Side-chain changes in a minibinder against Cas2

The target is the bacterial CRISPR-associated endoribonuclease Cas2.

Target sequence: MSGFYLICFDVHHPKRLRKIANEMENFGNRVQRSVFECHLETAQLADLQQRLETLMEPVADQVRYYPLCGKDKQRIIVDGLGQVSADPDFHLV

Starting minibinder sequence: SEEIRRRLLKRAAAFLYRKIPTKDDYFKNPDDIVRRAEAALAKAMRKNPNKEIITLGFETPKGVSFVLAFSGDELYVLFDGKLYLFEPQ

A model of the two together, with the target as the first chain:
């Protein structure tokens, strides 16, 4: 079963960023300078995570995976945003 | 539905307009965000009419960026490393 992911990374080293971006193109499409959209099965996600591990520096780099349901609705509900919008129109995920 | 998406987009645009630093002034008002997002959405739908989730990346000249992801009757906004969900009320 595959899912839709927005994958965001924060990598400041130019050479590492280039290598990471090149690898991400094998898995999905670039939406923003450091944001990719990917349709990934569980095994593909694990493979991507392993490949990124060899390219990233854990002390300096960060990646975030936001699963959005492609076939079945599935949301990550994140509690406790200190900056509370007085606006009830959204859920922070 | 197109009407639902526009209503969600108007809500998301108002949210984003409040979050984007006033010094950026690239967007003149929330409706400017809506207009640009609708144009980008229409273009994306023409290129990939069968795509389930349509994502649109935006970046201002001063480096403020966000992503809109349209999924059925839901709209996700990725801004400042946080993901926000807008759904019909």
């Amino acid at each position: 079963m595959s899912g839709f992911y927005l994958i965001c990374f924060d990598v400041h080293h130019p050479k590492r960023l280039r290598k990471i971006a090149n690898e991400m193109e094998n898995f999905g499409n670039r939406v923003q300078r450091s944001v990719f959209e990917c349709h990934l099965e569980t095994a593909q996600l694990a493979d991507l995570q392993q490949r990124l591990e060899t390219l990233m520096e854990p002390v300096a780099d960060q990646v975030r995976y936001y699963p959005l349901c492609g076939k079945d609705k599935q949301r990550i509900i994140v509690d406790g945003l200190g900056q509370v919008s007085a606006d009830p129109d959204f859920h922070l995920v | 539905s197109e009407e639902i998406r526009r209503r969600l987009l108007k809500r998301a645009a108002a949210f984003l307009y409040r979050k984007i630093p006033t010094k950026d002034d690239y967007f003149k008002n929330p409706d400017d965000i809506v207009r640009r997002a609708e144009a980008a959405l229409a273009k994306a739908m023409r290129k990939n009419p069968n795509k389930e989730i349509i994502t649109l990346g935006f970046e201002t000249p001063k480096g403020v960026s966000f992503v809109l992801a349209f999924s059925g009757d839901e709209l996700y906004v990725l801004f400042d490393g946080k993901l926000y969900l807008f759904e019909p009320q």

All structures and binding effects here are computed, and none comes from an experiment.

The first candidate carries Y76F, and the modelled interface improves. Y76, in the binder's third strand, rests against target L68. Phenylalanine keeps that contact and adds target K73, while the pose shifts and binder L83 also reaches L68. Removing the hydroxyl may suit this greasy patch, though the shift blurs the cause. This becomes the working design.

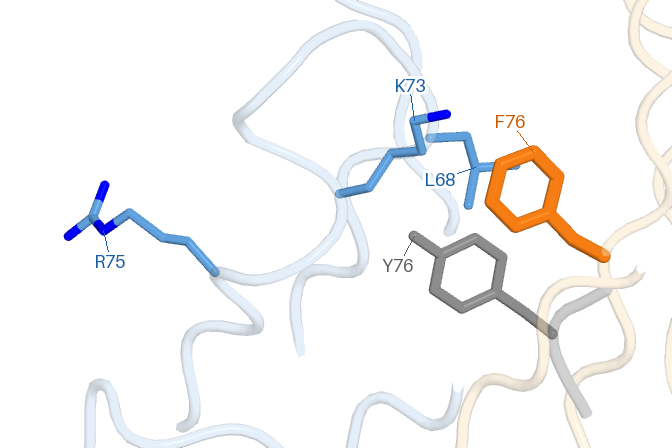
Y76F with target L68, K73 and R75, showing the old side chain in gray, the new one in orange and target residues in blue. Throughout, dashed lines are the polar contacts of just the one model drawn; the text goes by what most predictions agree on, which may be fewer bonds.

G57S+L85V+F86V is favored by the calculation. In the first strand, G57 only grazes target V31 and Q32, whereas serine lies against V31 and hydrogen-bonds to its backbone and to Q32. In the fourth strand, V85 loses L85's packing and backbone bonds along the target's tail, and V86 loses F86's contact with V93. The serine plausibly outweighs these losses, but it is not tested alone. All three changes are kept.

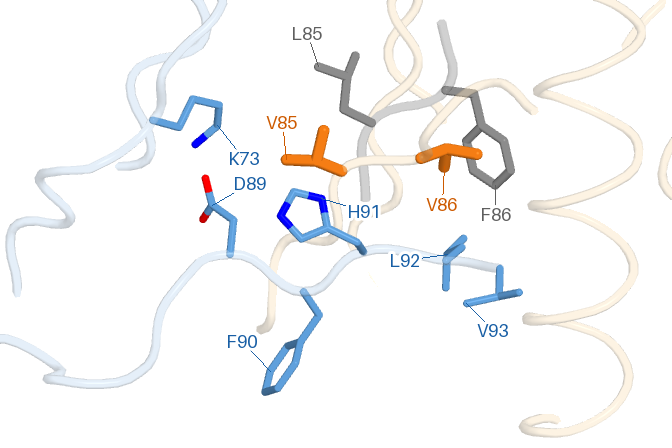
L85V and F86V with target K73 and D89 through V93.

I53M is a much poorer predicted binder. This loop residue sits against target F4, and the longer methionine reaches L68 as well. Elsewhere, however, binder S57 and V67 come off target V31, and binder L78 comes off Y66. The extra reach seems to unsettle the surrounding fit, and I53 stays.

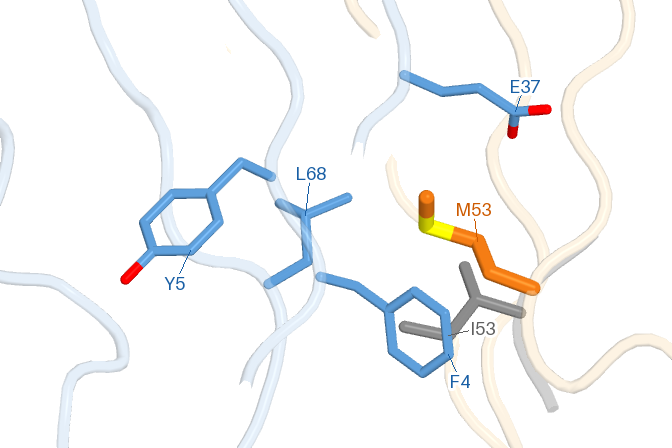
I53M with target F4, Y5, E37 and L68.

F15E+S57L+Y84W+E87I is strongly disfavored, and no reliable complex emerges. Binder F15, Y84 and E87 have little or no target contact beforehand. S57 is therefore the natural suspect, since leucine cannot supply its side-chain hydrogen bonds to target V31 and Q32, although any of the four changes could contribute.

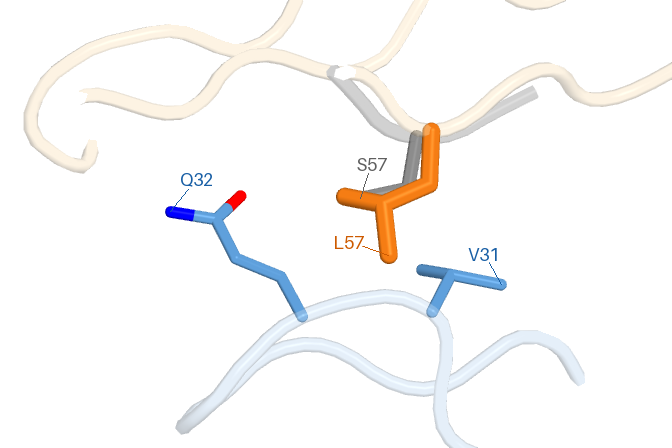
S57L with target V31 and Q32.

R18E leaves predicted binding essentially unchanged. In the working design, neither arginine nor glutamate at this first-helix position holds a steady contact with the target, which probably explains why reversing the charge matters so little. R18 is retained.

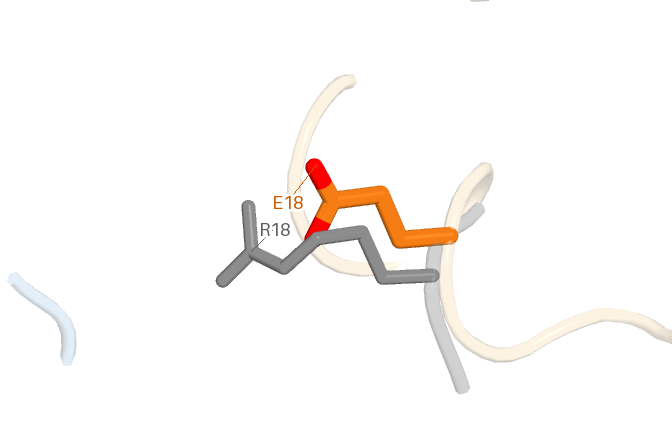
R18E, with no target residue near enough to draw.

F15M+A69V+E74R+G81P is expected to enhance affinity. M15 reaches target V93, where F15 had no lasting contact. In the second strand, V69 settles against target L6 and L68, which alanine only brushed. R74, unlike the glutamate, hydrogen-bonds to the backbone of target G70. P81 keeps glycine's backbone bond to target Y66 and may stiffen the loop, where binder D80 now forms a salt bridge with target R64. Credit cannot be assigned from this candidate, and all four changes enter the working design.

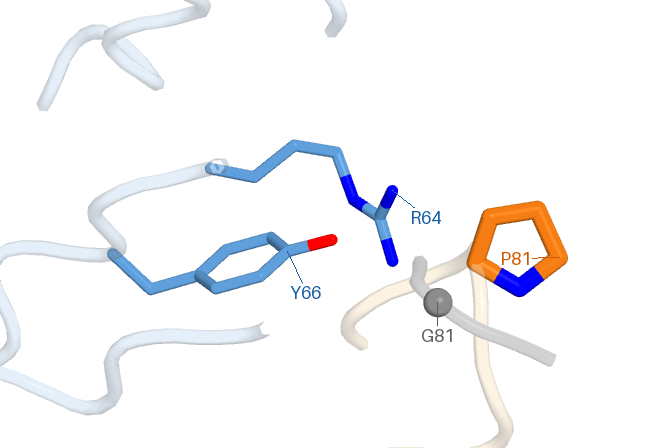
G81P with target R64 and Y66.

With V69Y, the modelled interface deteriorates sharply and the binder finds no dependable placement. Valine fits against target L6 and L68, and a large ring tipped with a hydroxyl is probably too much for that nonpolar space. V69 stays.

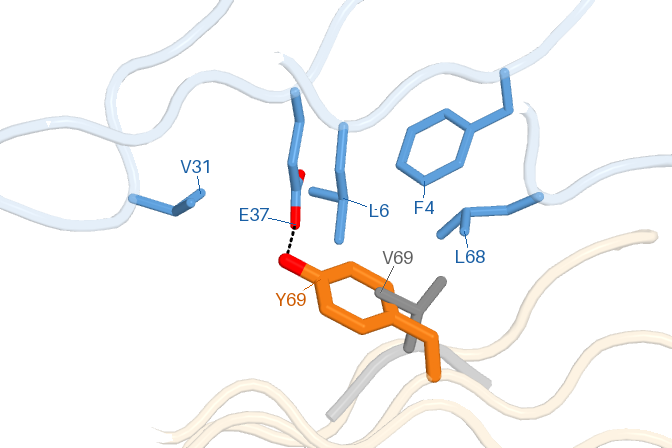
V69Y with target F4, L6, V31, E37 and L68.

S65K+F66G+V69I+R74S is also a far poorer predicted binder, with no trustworthy pose. S65 only skims target Q32, but F66 bonds to it through the backbone, and glycine may loosen that strand. Isoleucine adds bulk beside target L6 and L68, while serine gives up arginine's reach toward G70. These possibilities cannot be separated.

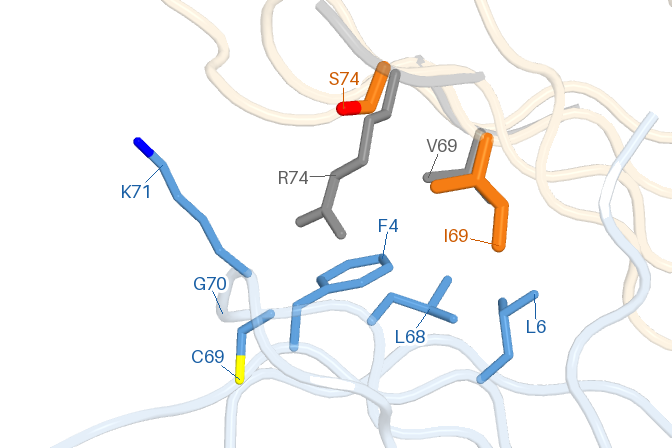
V69I and R74S, overlaid on the earlier design's pose, with target F4, L6 and L68 through K71.

M15F makes no appreciable difference to the calculation. The restored phenylalanine touches target V93 just as methionine does. This suggests that either nonpolar side chain serves, and that the earlier four-change gain owed little to F15M. The working design keeps M15.

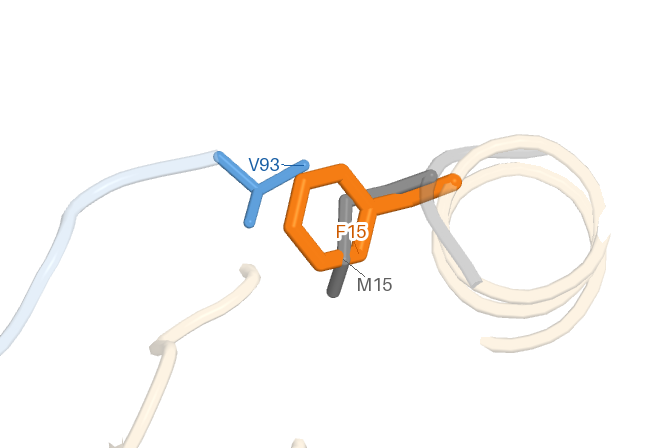
M15F with target V93.

K51L+T55K+F66Q is expected to reduce affinity greatly, and the complex cannot be modelled with confidence. T55 lies against target V31 and hydrogen-bonds to E37. Lysine might seem a good partner for that glutamate, but it may be too long for the site. The candidate also removes K51, which only grazes target E37, and replaces F66, whose backbone bonds to Q32, so the cause remains open.

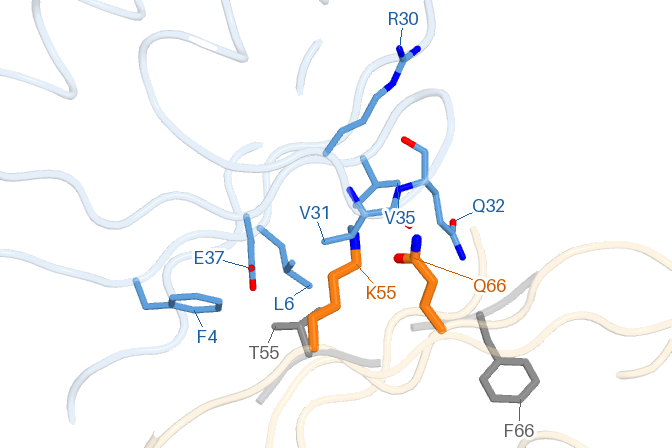
T55K and F66Q, overlaid on the earlier design's pose, with target F4, L6, R30, V31, Q32, V35 and E37.

The calculation heavily disfavors R11F+V69A+P81V+L83I and yields no convincing pose. Phenylalanine cannot make R11's hydrogen bond to the backbone of target V93, and alanine offers less to L6 and L68. The other changes alter P81, whose backbone bonds to target Y66, and L83, which nestles against Y66 and F90. Several supports may be weakened at once.

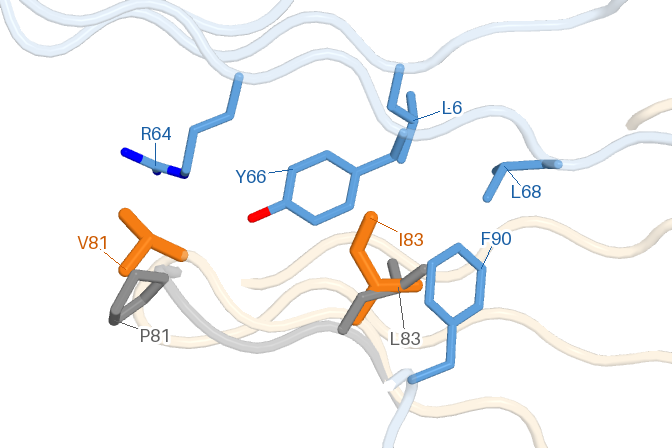
L83I and P81V, overlaid on the earlier design's pose, with target L6, R64, Y66, L68 and F90.

For S57W, the modelled interface deteriorates greatly. Tryptophan lies against target V31 and Q32 but makes neither of serine's hydrogen bonds. Binder F66 and V67 also lose their contacts with Q32. Together with the earlier leucine candidate, this suggests that the site needs a small residue, ideally one that can hydrogen-bond.

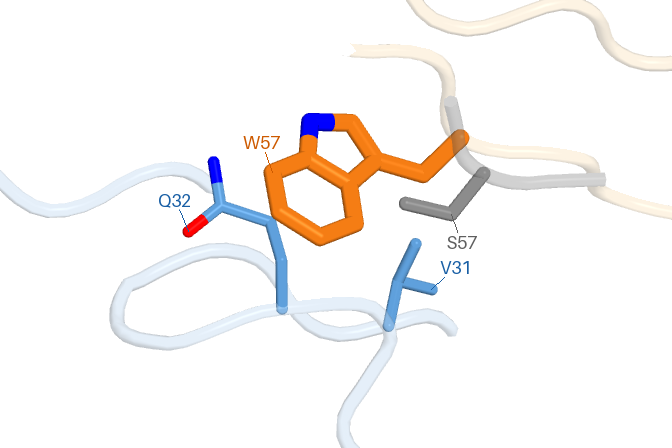
S57W with target V31 and Q32.

D25E+A40K is a better predicted binder. Position 25 is in a loop and position 40 in the second helix, and neither touches the target steadily before or after. The contacts do not explain the gain, though an effect on the binder's own fold is possible. Both changes join the working design.

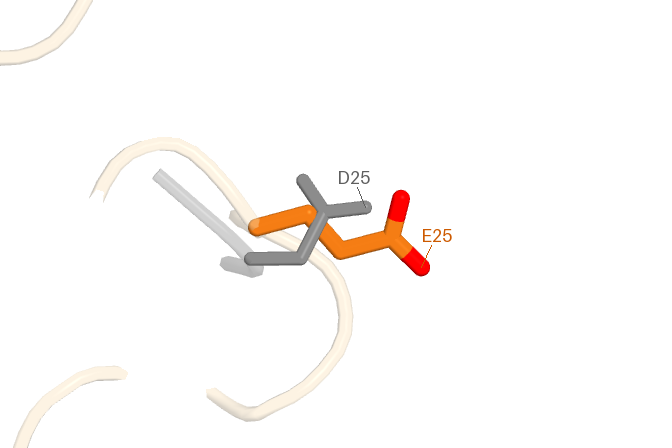
D25E, with no target residue near enough to draw.

S65I+V67R+R74K+F76W is strongly disfavored, leaving the binder without a reliable placement. Arginine brings length and charge to where V67 meets target V31 and Q32, and tryptophan enlarges the ring that sits against L68 and F90. Either could disrupt the packing. The changes at S65, near target Q32, and R74, bonded to G70, may also matter.

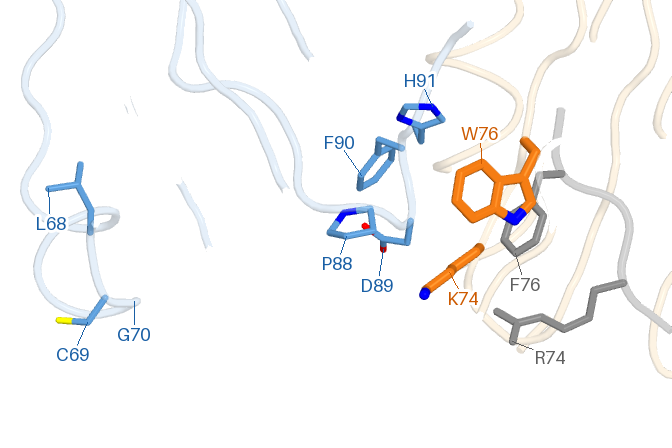
F76W and R74K with target L68 through G70 and P88 through H91.

A large drop in affinity is predicted for T55A+V69A+R74Q+F76Y, again without a credible pose. Alanine cannot make T55's hydrogen bond to target E37. The other changes shrink the side chain on target L6 and L68, replace the arginine bonded to G70, and restore the hydroxyl whose removal helped earlier. Their individual costs are unknown.

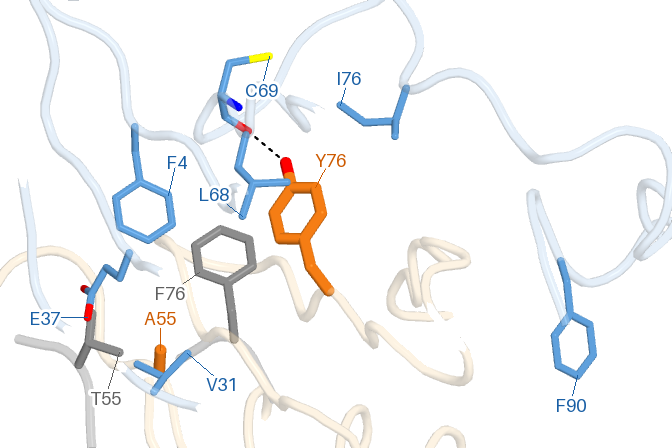
T55A and F76Y with target F4, V31, E37, L68, C69, I76 and F90.

R74L+L78F is a much poorer predicted binder. L74 loses the hydrogen bond to target G70. F78 touches the same target residues as leucine, namely L6, C8, V35 and Y66, but binder S57 and V67 slip off V31. The larger ring may prop the surfaces apart, although the lost bond could also be responsible.

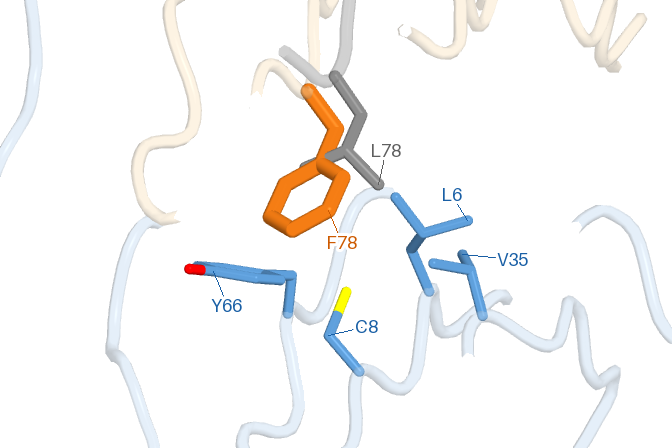
L78F with target L6, C8, V35 and Y66.

With I53L+F76L+L83F, the modelled interface deteriorates markedly. L53 still meets target F4. L76 keeps target L68 but loses F90, while F83 adds L68 to its existing contacts. Binder S57 and V67 again leave target V31, and binder V69 leaves L6. Redistributing nonpolar bulk apparently disturbs the fit across the sheet, so the working design stands.

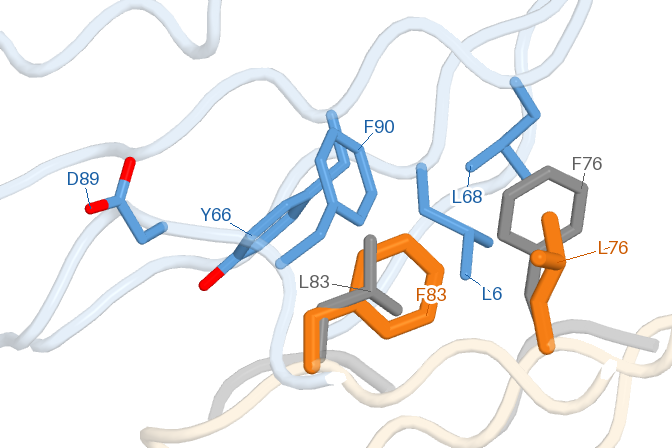
L83F and F76L with target L6, Y66, L68, D89 and F90.

The best design overall is the one reached with D25E+A40K, carrying F15M+D25E+A40K+G57S+A69V+E74R+F76F's predecessor change Y76F+G81P+L85V+F86V. It is a far better predicted binder than the start, and its interface is modelled with confidence.

Final sequence: SEEIRRRLLKRAAAMLYRKIPTKDEYFKNPDDIVRRAEAKLAKAMRKNPNKEIITLSFETPKGVSFVLVFSGDRLFVLFDPKLYVVEPQ

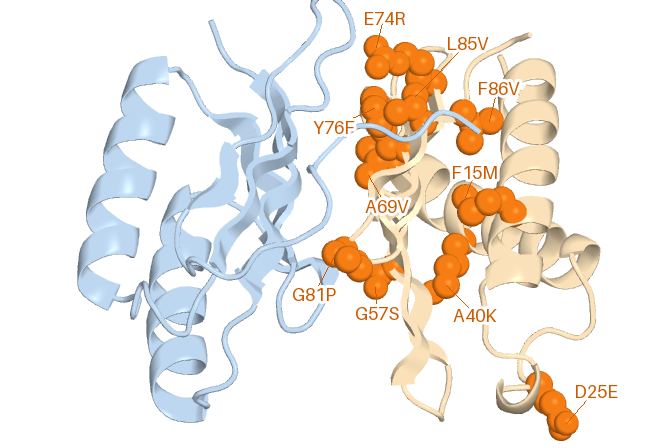
The final complex, with the target in pale blue, the binder in pale orange and side chains that differ from the start as orange spheres.

Against this target, the predictions favor closely sized nonpolar side chains along the binder's strands and adjoining loop: I53 on target F4, V67 on V31 and Q32, V69 on L6 and L68, F76 on L68 and F90, L78 on L6, C8, V35 and Y66, and L83 on Y66 and F90. They also favor small hydroxyl-bearing residues at 55 and 57, which bond to target E37, Q32 and the V31 backbone.

Around this core, the favored model has binder R74 and R11 reaching the backbone of target G70 and V93, and binder D80 pairing with R64. Binder L83 and V85 form backbone bonds with the target's tail, the latter regaining bonds it lacked when introduced. Position 15 accepts methionine or phenylalanine, and position 18 either charge.

The calculations argue most clearly against large rings at 57 and 69 and methionine at 53, each tested alone. Other substitutions are implicated only in groups. Loss of packing on target V31 recurs in poorer candidates, so a new contact that comes at its expense is best avoided.